# Side-chain swaps in an antibody Fv against phosphoribosylpyrophosphate synthetase

The target is phosphoribosylpyrophosphate synthetase from Mucilaginibacter, possibly a single domain of it.

Target sequence (residues unprefixed): MTETFILPVDYLGTEHEFKARLERYGYTHRIAVLIDEHTFNFEPDEEGCYRAINTPEQPKAPNVVSINLLRAVAEKLAKLGA

Starting Fv (heavy chain H:, light chain L:, each numbered sequentially): VH: QVQLQESGPGLVKPSETLSLTCTVSGFSIRRYHWHWVRQAPGKGLEWLGVIYADGSTNYNTPFTSRLTISVDTSKNQFSLKLSSVTAADTAVYYCARALGTGFTHWGQGTLVTVSS VL: EIVLTQSPDFQSVTPKEKVTITCRASQSSQADLHWYQQKPDQSPKLLIKHDDVLESGIPSRFSGSGSGTDFTLTINSLEAEDAATYYCQQKHNRLFTFGQGTKLEIK

This is the structural model for those sequences.
């Protein structure tokens, strides 16, 4: 199951807006977040916290997107899941 | 409500500098990315450049040597300077607000004519 | 540098008909695409953001679709007020690029 939504993120006092896709796999899920032209996949842990996962399509996040922005996205996703 | 308004001279002589200001109301200029886009008479839209919320800039390739975009946070304004203008720079100039990769708000546009 | 090519450049259309405008990117990417409407002597207005998301206040007869290199704006039942020029736009490699525009006129 997939659902597309707009994810607002406030990072360092600046408002951001990203297209996100929720992909359900039975009892778990993945959220794909489009940041500019790069898609970052986030998965929840057992406590509902998210982290970006490494894939061949996203080999060097620090070179194209700040790691701190990815953490802010993960924190926003966790708040929506609570 | 966010509003954008361009201001500046409507006539500029060739070889001089075109200077425009966009006044932003309704939101702090530091929260968004701010763009200049122009449209020559009868032509399409042309992106000129951006000033990001962090103060960094990026300019469209043909304009990198002539374009300066700056911000004045105390006046909630951002500005365009385009040096060494020619008749080819005659256009309606728009300021615009981006949220991410799209332009959510546009000024009304101001015609600038480059003529002797 | 990416080039966005719209088709057609111009179309004369009858009210109530379905209208389709296409935008083709010269390179495939995951970058999303936005659509704008510009009426004569007016500023552009955002219609569709992120490929297929309708901007607030835009009538539901407008829709967007596509991905990669091929994108489509559809007007399902044309109204007279939809006579305008339509632009697609993408951010790719830090550059913002517009298509050349598609002008719709009412027969």
């Amino acid at each position: 199951m997939t659902e597309t939504f707009i994810l607002p993120v406030d990072y360092l006092g600046t408002e951001h807006e990203f297209k996100a896709r929720l992909e359900r796999y039975g009892y778990t899920h993945r959220i794909a977040v489009l940041i500019d032209e790069h898609t970052f996949n986030f998965e929840p842990d057992e406590e509902g916290c998210y982290r970006a996962i490494n894939t061949p399509e996203q080999p060097k996040a620090p070179n194209v997107v700040s790691i701190n922005l990815l953490r802010a996205v993960a924190e926003k996703l966790a708040k929506l899941g609570a | 409500q966010v509003q954008l308004q361009e201001s500046g001279p409507g006539l500029v002589k060739p070889s001089e500098t075109l200077s425009l200001t966009c006044t932003v109301s309704g939101f702090s200029i530091r929260r968004y990315h701010w763009h200049w886009v122009r449209q020559a008479p009868g032509k399409g839209l042309e992106w000129l450049g951006v000033i990001y919320a962090d103060g960094s800039t990026n300019y469209n390739t043909p304009f990198t040597s002539r374009l300066t975009i700056s911000v004045d946070t105390s006046k909630n304004q951002f500005s365009l300077k385009l040096s060494s203008v020619t008749a080819a720079d005659t256009a309606v100039y728009y300021c615009a607000r981006a949220l991410g990769t799209g332009f959510t708000h546009w000024g009304q546009g101001t015609l600038v004519t480059v003529s002797s | 540098e990416i080039v966005l090519t719209q088709s057609p450049d111009f179309q004369s259309v009858t009210p109530k008909e379905k209208v389709t405008i296409t935008c083709r990117a010269s390179q495939s990417s995951q970058a999303d695409l936005h659509w704008y409407q510009q009426k004569p002597d007016q500023s552009p207005k955002l219609l569709i953001k992120h490929d297929d998301v309708l901007e607030s206040g835009i009538p539901s007869r407008f829709s967007g679709s596509g991905s990669g290199t091929d994108f489509t704006l559809t007007i399902n039942s044309l109204e007279a007020e939809d006579a305008a020029t339509y632009y697609c736009q993408q951010k790719h490699n830090r550059l913002f690029t517009f298509g050349q525009g598609t002008k719709l006129e009412i027969k």

All structures and outcomes here are computed predictions, not laboratory measurements.

1. Carrying serine in place of H:Ala53 and glutamate in place of L:Asp52, the Fv is predicted to bind more strongly than the starting design. Serine still rests against Thr14 and adds a hydrogen bond to it. The longer glutamate keeps the salt bridge to Lys19, although L:His50 loses a backbone hydrogen bond to that lysine. Either swap could be responsible, and both pass into the reference, the best design so far, on which each new variant is built.

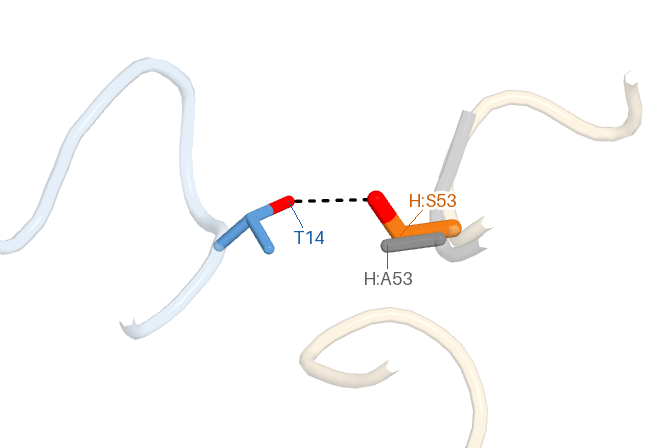
Serine in place of H:Ala53 beside Thr14, with the old side chain gray, the new one orange and target residues blue. Only one of the repeated predictions is pictured each time, with dashes for its possible hydrogen bonds; some don't hold up in repeat predictions, and the text doesn't count them.

2. For histidine in place of H:Tyr32 and aspartate in place of L:Glu52, predicted binding is lower. Histidine lies against Glu15 but lacks the tyrosine's hydrogen bond to it. Aspartate still pairs with Lys19, and the backbone bond from L:His50 returns. The cost could come from either the smaller ring or the shorter acid, and neither is kept.

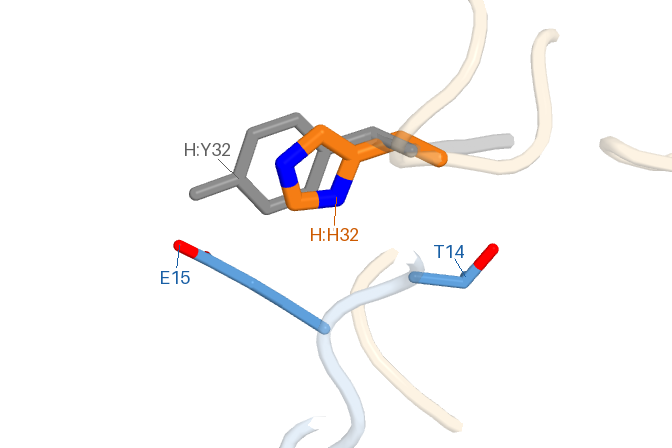
Histidine in place of H:Tyr32, with Thr14 and Glu15.

3. With glutamate in place of H:Arg31 and valine in place of H:Thr101, modelled binding falls far below the reference. The arginine forms salt bridges with Asp10 and Glu15 and a hydrogen bond to the Gly13 backbone, whereas the threonine only grazes Asp36. The variant cannot be placed reliably on the target, but repulsion from putting an acid beside two acids is a plausible cause. The reference stands.

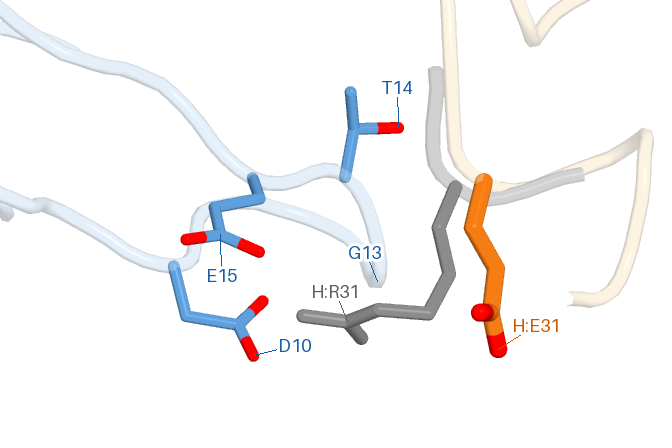
Glutamate in place of H:Arg31, overlaid on the reference pose, with Asp10, Gly13, Thr14 and Glu15.

4. Carrying arginine in place of H:Leu99 and isoleucine in place of L:Ala31, the Fv is expected to bind more weakly. Leucine lies along Glu15, His16 and Glu17 on a target strand; arginine gains a salt bridge to Glu15 but leaves His16. L:Ile31 adds a backbone hydrogen bond to Lys19. Meanwhile, H:Arg31 loses its bonds to the Gly13 and Glu15 backbones, and H:Ser53 its packing against Thr14. These losses may outweigh the gains, and both swaps are dropped.

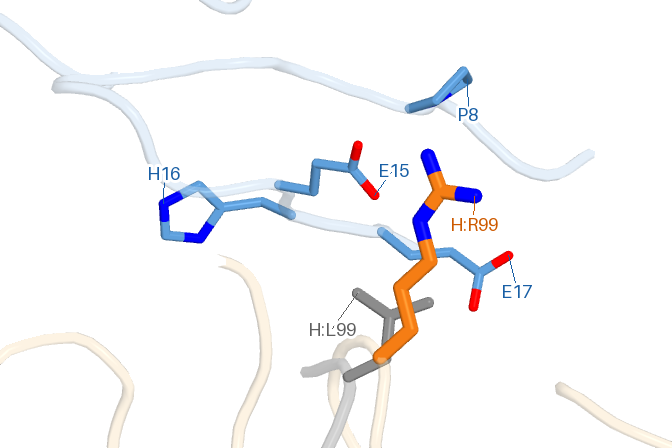
Arginine in place of H:Leu99, with Pro8, Glu15, His16 and Glu17.

5. For tyrosine in place of L:His92, computed binding is higher. Histidine both touches and hydrogen-bonds to Glu37, in a target loop, while tyrosine keeps only the packing. The larger ring may fit the glutamate's carbon chain better, though H:Arg31 also gains packing against Glu15. The tyrosine joins the reference.

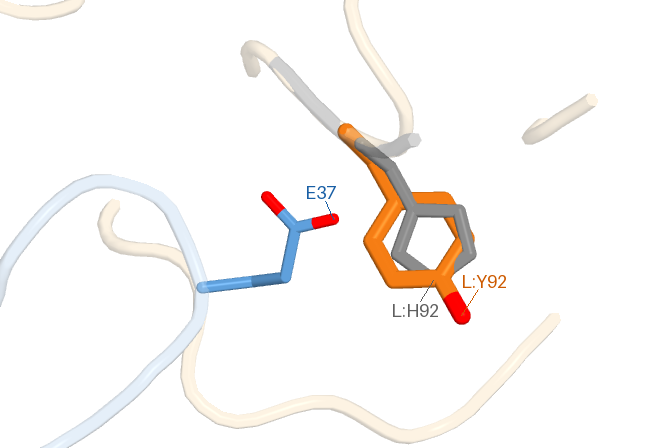
Tyrosine in place of L:His92, with Glu37.

6. With isoleucine in place of H:Leu99 and glutamate in place of L:His50, modelled binding drops sharply, and no dependable complex emerges. In the reference, the histidine nestles against Ile6 and Lys19 and hydrogen-bonds to Glu17. An acid here may repel Glu17, and isoleucine's earlier branch point may fit the strand poorly. The effects cannot be separated, and neither swap is retained.

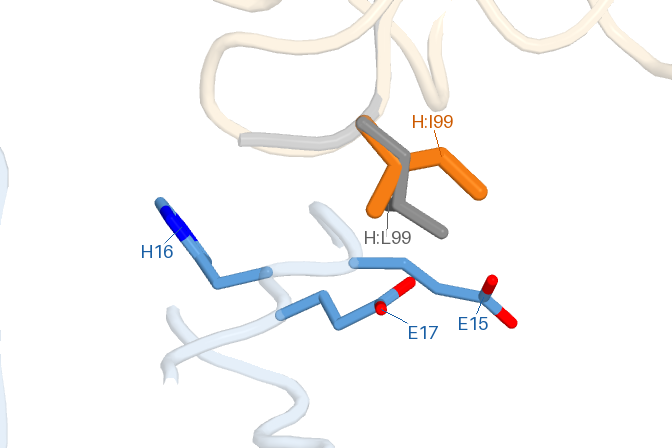
Isoleucine in place of H:Leu99, overlaid on the reference pose, with Glu15, His16 and Glu17.

7. Carrying arginine in place of H:Gly102 and glutamate in place of L:Gln30, the Fv is predicted to be a weaker binder. Arginine makes a salt bridge to Glu17 where glycine has no lasting contact. Glutamate keeps the glutamine's hydrogen bond to the Thr39 side chain but not to its backbone, and L:Glu52 parts from Lys19. The new charge pair apparently fails to compensate, so the reference is unchanged.

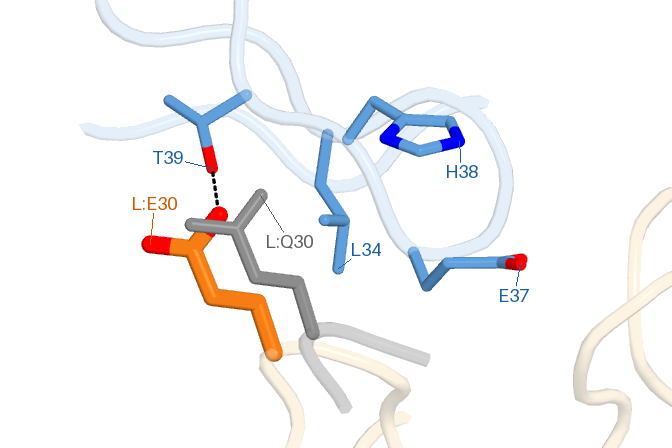
Glutamate in place of L:Gln30, with Leu34, Glu37, His38 and Thr39.

8. For tyrosine in place of H:Leu99 and glycine in place of H:Thr101, predicted binding is about steady. Tyrosine covers Glu15, His16 and Glu17 as leucine does, and adds a hydrogen bond to the His16 backbone. Glycine gives up a faint contact with Asp36, and L:Lys91 stops packing against that residue. Gains and losses may cancel, or each may matter little. Neither swap is adopted.

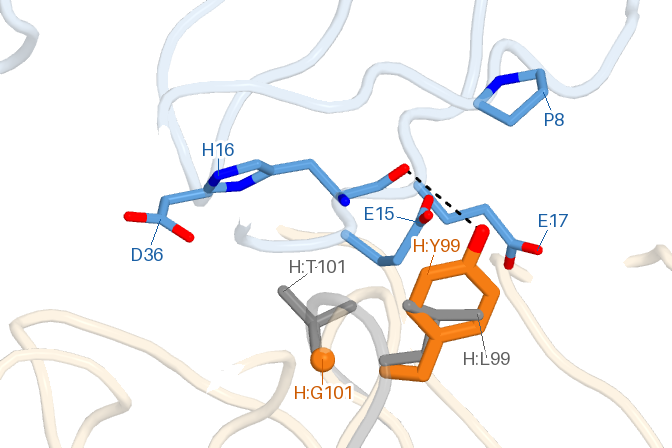
Tyrosine in place of H:Leu99 and glycine in place of H:Thr101, with Glu15, His16, Glu17 and Asp36.

9. With tyrosine in place of H:Arg31 as the only swap, computed binding moves steeply downward. The variant's position on the target is too uncertain to show contacts, but a neutral ring cannot reproduce arginine's salt bridges to Asp10 and Glu15, which likely explains the loss. Arginine stays.

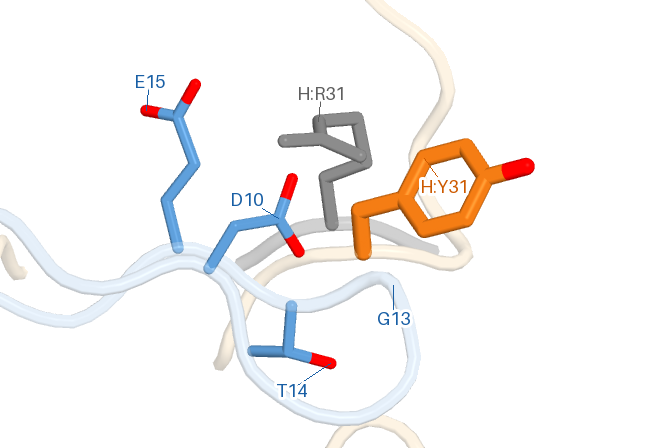
Tyrosine in place of H:Arg31, overlaid on the reference pose, with Asp10, Gly13, Thr14 and Glu15.

10. Carrying aspartate in place of H:His33 and serine in place of H:Trp34, the Fv is expected to bind more strongly. The histidine only brushes Thr14, and neither the tryptophan nor the two new residues contact the target consistently. H:Tyr32 even loses its hydrogen bond to Glu15, which suggests that bond is dispensable. The contacts do not explain the gain, but both swaps enter the reference.

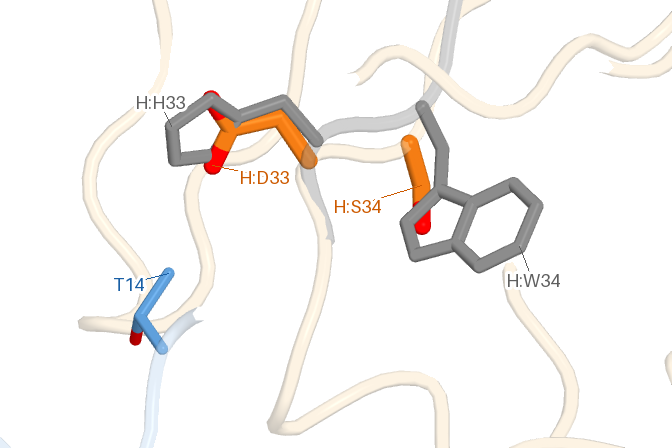
Aspartate in place of H:His33 and serine in place of H:Trp34, with Thr14.

11. For histidine in place of H:Thr101 and methionine in place of L:His50, modelled binding is lower. The new histidine hydrogen-bonds to Asp36, while L:Lys91 loses its packing there. Methionine spreads over Ile6, Glu17, Phe18 and Lys19 and bonds to Lys19 through its backbone, but its nonpolar side chain cannot replace the hydrogen bond to Glu17. Either loss may count for more than the added contacts, and both swaps are discarded.

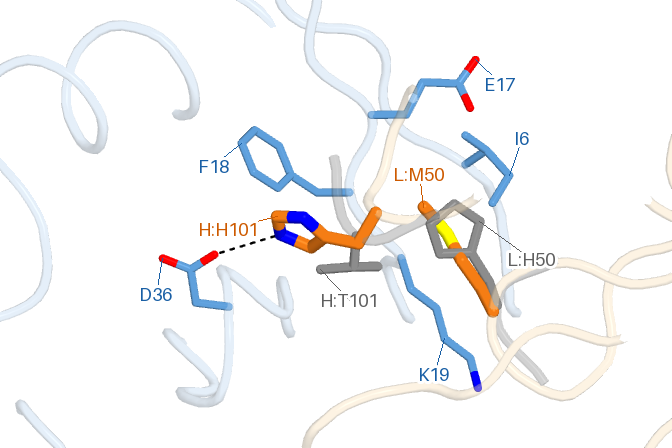
Methionine in place of L:His50 and histidine in place of H:Thr101, with Ile6, Glu17, Phe18, Lys19 and Asp36.

12. With asparagine in place of H:Leu99 and glutamine in place of L:Glu52, predicted binding moves downward. The polar asparagine trades leucine's packing along the strand for a backbone-to-backbone hydrogen bond with Glu17. The uncharged glutamine loses the Lys19 salt bridge and scarcely reaches Thr4. Both changes plausibly contribute, and the reference holds.

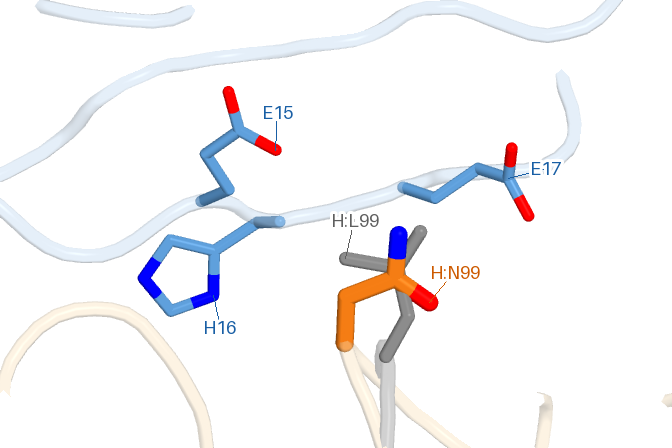
Asparagine in place of H:Leu99, with Glu15, His16 and Glu17.

13. Carrying tyrosine in place of L:Asp32, the Fv is predicted to bind far more weakly. Aspartate simply rests against Leu34, whereas tyrosine touches Lys19, Leu34 and Asp36 and hydrogen-bonds to the backbones of the first two. Across the interface, however, H:Arg31 loses its Asp10 salt bridge, along with its packing and backbone bond at Glu15. The bulky ring may shift the Fv, gaining local contacts at the expense of more valuable ones. Aspartate remains.

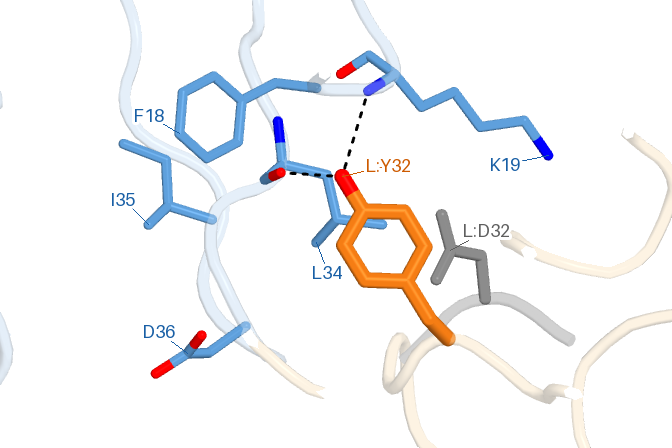
Tyrosine in place of L:Asp32, with Lys19, Leu34 and Asp36.

14. For tyrosine in place of H:Arg31, now alongside H:Asp33 and H:Ser34, computed binding is much lower. The ring settles against Leu12 and Gly13, and the residue's backbone bonds to Thr14, but the salt bridges to Asp10 and Glu15 are gone. H:Tyr32 also leaves Glu15, and H:Ser53 leaves Thr14. This suggests that the arginine, which is kept, also helps position its neighbors.

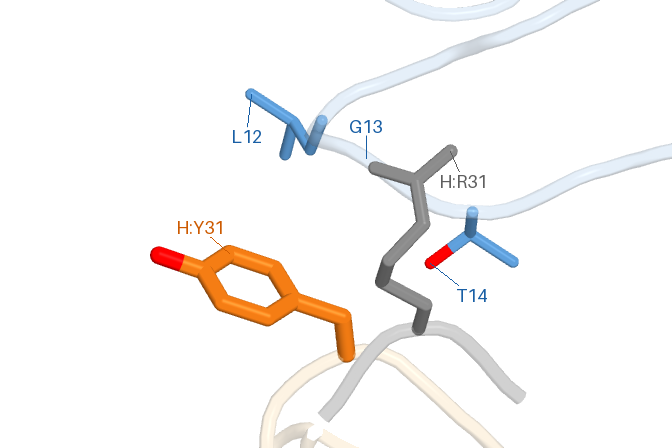
Tyrosine in place of H:Arg31, with the reference overlaid on the variant's pose beside Leu12, Gly13 and Thr14.

15. With glutamate in place of L:Gln30 and valine in place of L:Leu33, modelled binding moves neither clearly up nor down. Here glutamate hydrogen-bonds to both the side chain and the backbone of Thr39, and neither leucine nor valine engages the target. The loss in variant 7 may therefore owe more to its arginine, although the backgrounds differ. Neither swap goes forward.

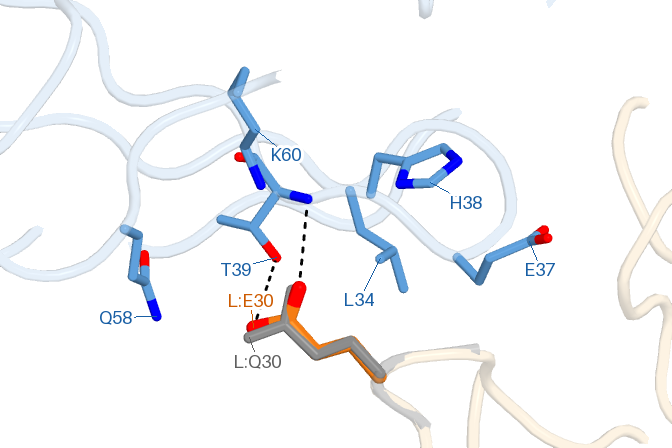
Glutamate in place of L:Gln30, with Glu37, His38, Thr39, Gln58 and Lys60.

16. Carrying glycine in place of H:Arg31 and leucine in place of L:Glu52, the Fv is expected to be a much weaker binder. Glycine preserves the backbone bond with Glu15 but has no side chain to pair with the acids, and leucine makes only glancing contact with Lys19. Losing salt bridges at both sites is the likely cause, and the variant is set aside.

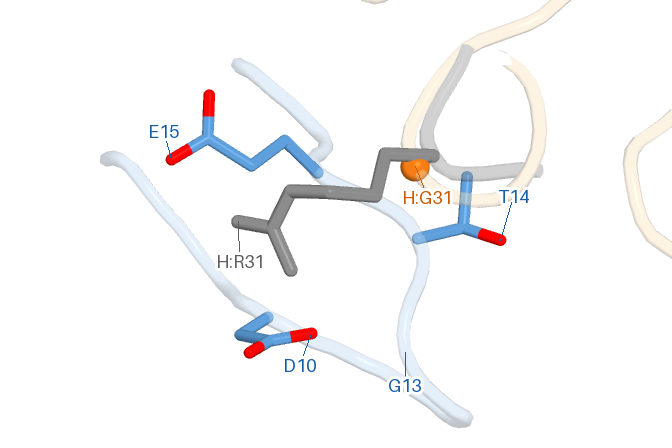
Glycine in place of H:Arg31, with Asp10, Gly13, Thr14 and Glu15.

17. For histidine in place of H:Leu99, predicted binding is lower. Histidine lies against His16 and Glu17 but no longer covers Glu15. It gains a hydrogen bond to Glu17 as L:His50 loses its own. Incomplete packing and competition for Glu17 may outweigh the bonds regained by H:Tyr32 and the L:His50 backbone. Leucine is retained.

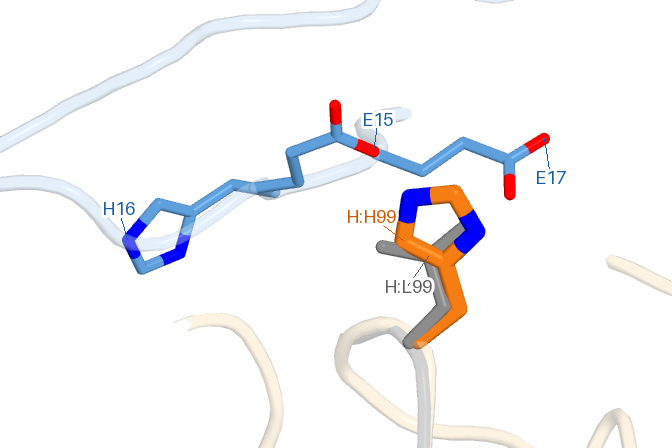
Histidine in place of H:Leu99, with Glu15, His16 and Glu17.

The best design overall is variant 10, which carries H:Asp33, H:Ser34, H:Ser53, L:Glu52 and L:Tyr92. Its interface is confidently modelled, and its predicted binding is far stronger than that of the starting Fv.

Final sequence: VH: QVQLQESGPGLVKPSETLSLTCTVSGFSIRRYDSHWVRQAPGKGLEWLGVIYSDGSTNYNTPFTSRLTISVDTSKNQFSLKLSSVTAADTAVYYCARALGTGFTHWGQGTLVTVSS VL: EIVLTQSPDFQSVTPKEKVTITCRASQSSQADLHWYQQKPDQSPKLLIKHDEVLESGIPSRFSGSGSGTDFTLTINSLEAEDAATYYCQQKYNRLFTFGQGTKLEIK

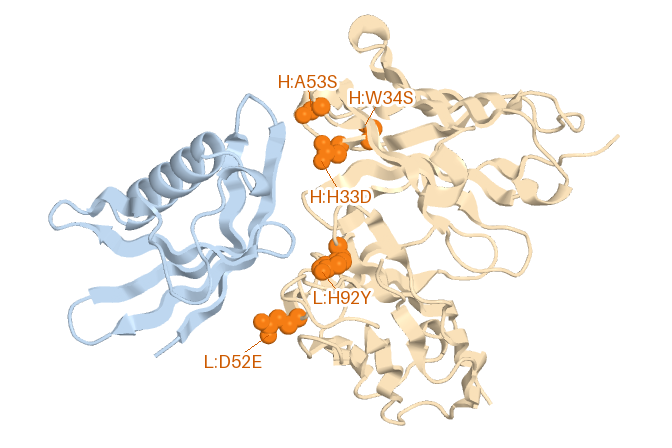
The final complex, with the target pale blue, the Fv pale orange and side chains that differ from the start as orange spheres.

The predictions favor a binder that matches the charges along the target's stretch from Asp10 to Lys19. The clearest preference is for H:Arg31, a long, positive side chain paired with Asp10 and Glu15. H:Leu99 supplies packing across Glu15, His16 and Glu17, a role tyrosine may also fill. Paired swaps suggest, less firmly, a small hydroxyl at H:Ser53 for Thr14, a hydrogen-bonding ring at L:His50 for Ile6 and Glu17, and an acid at L:Glu52 for Lys19.

From Leu34 to Thr39, the predictions favor the small L:Asp32 against Leu34, the aromatic L:Tyr92 against Glu37, and a hydrogen-bonding partner such as L:Gln30 for Thr39. H:Asp33 and H:Ser34 are favored together for reasons the contacts do not reveal, and the salt bridges from L:Lys49, L:Asp51 and L:Lys91 remain untested. The swaps to avoid are those that remove H:Arg31, reduce the packing made by H:Leu99, or add bulk that gains local contacts while loosening the heavy chain's hold.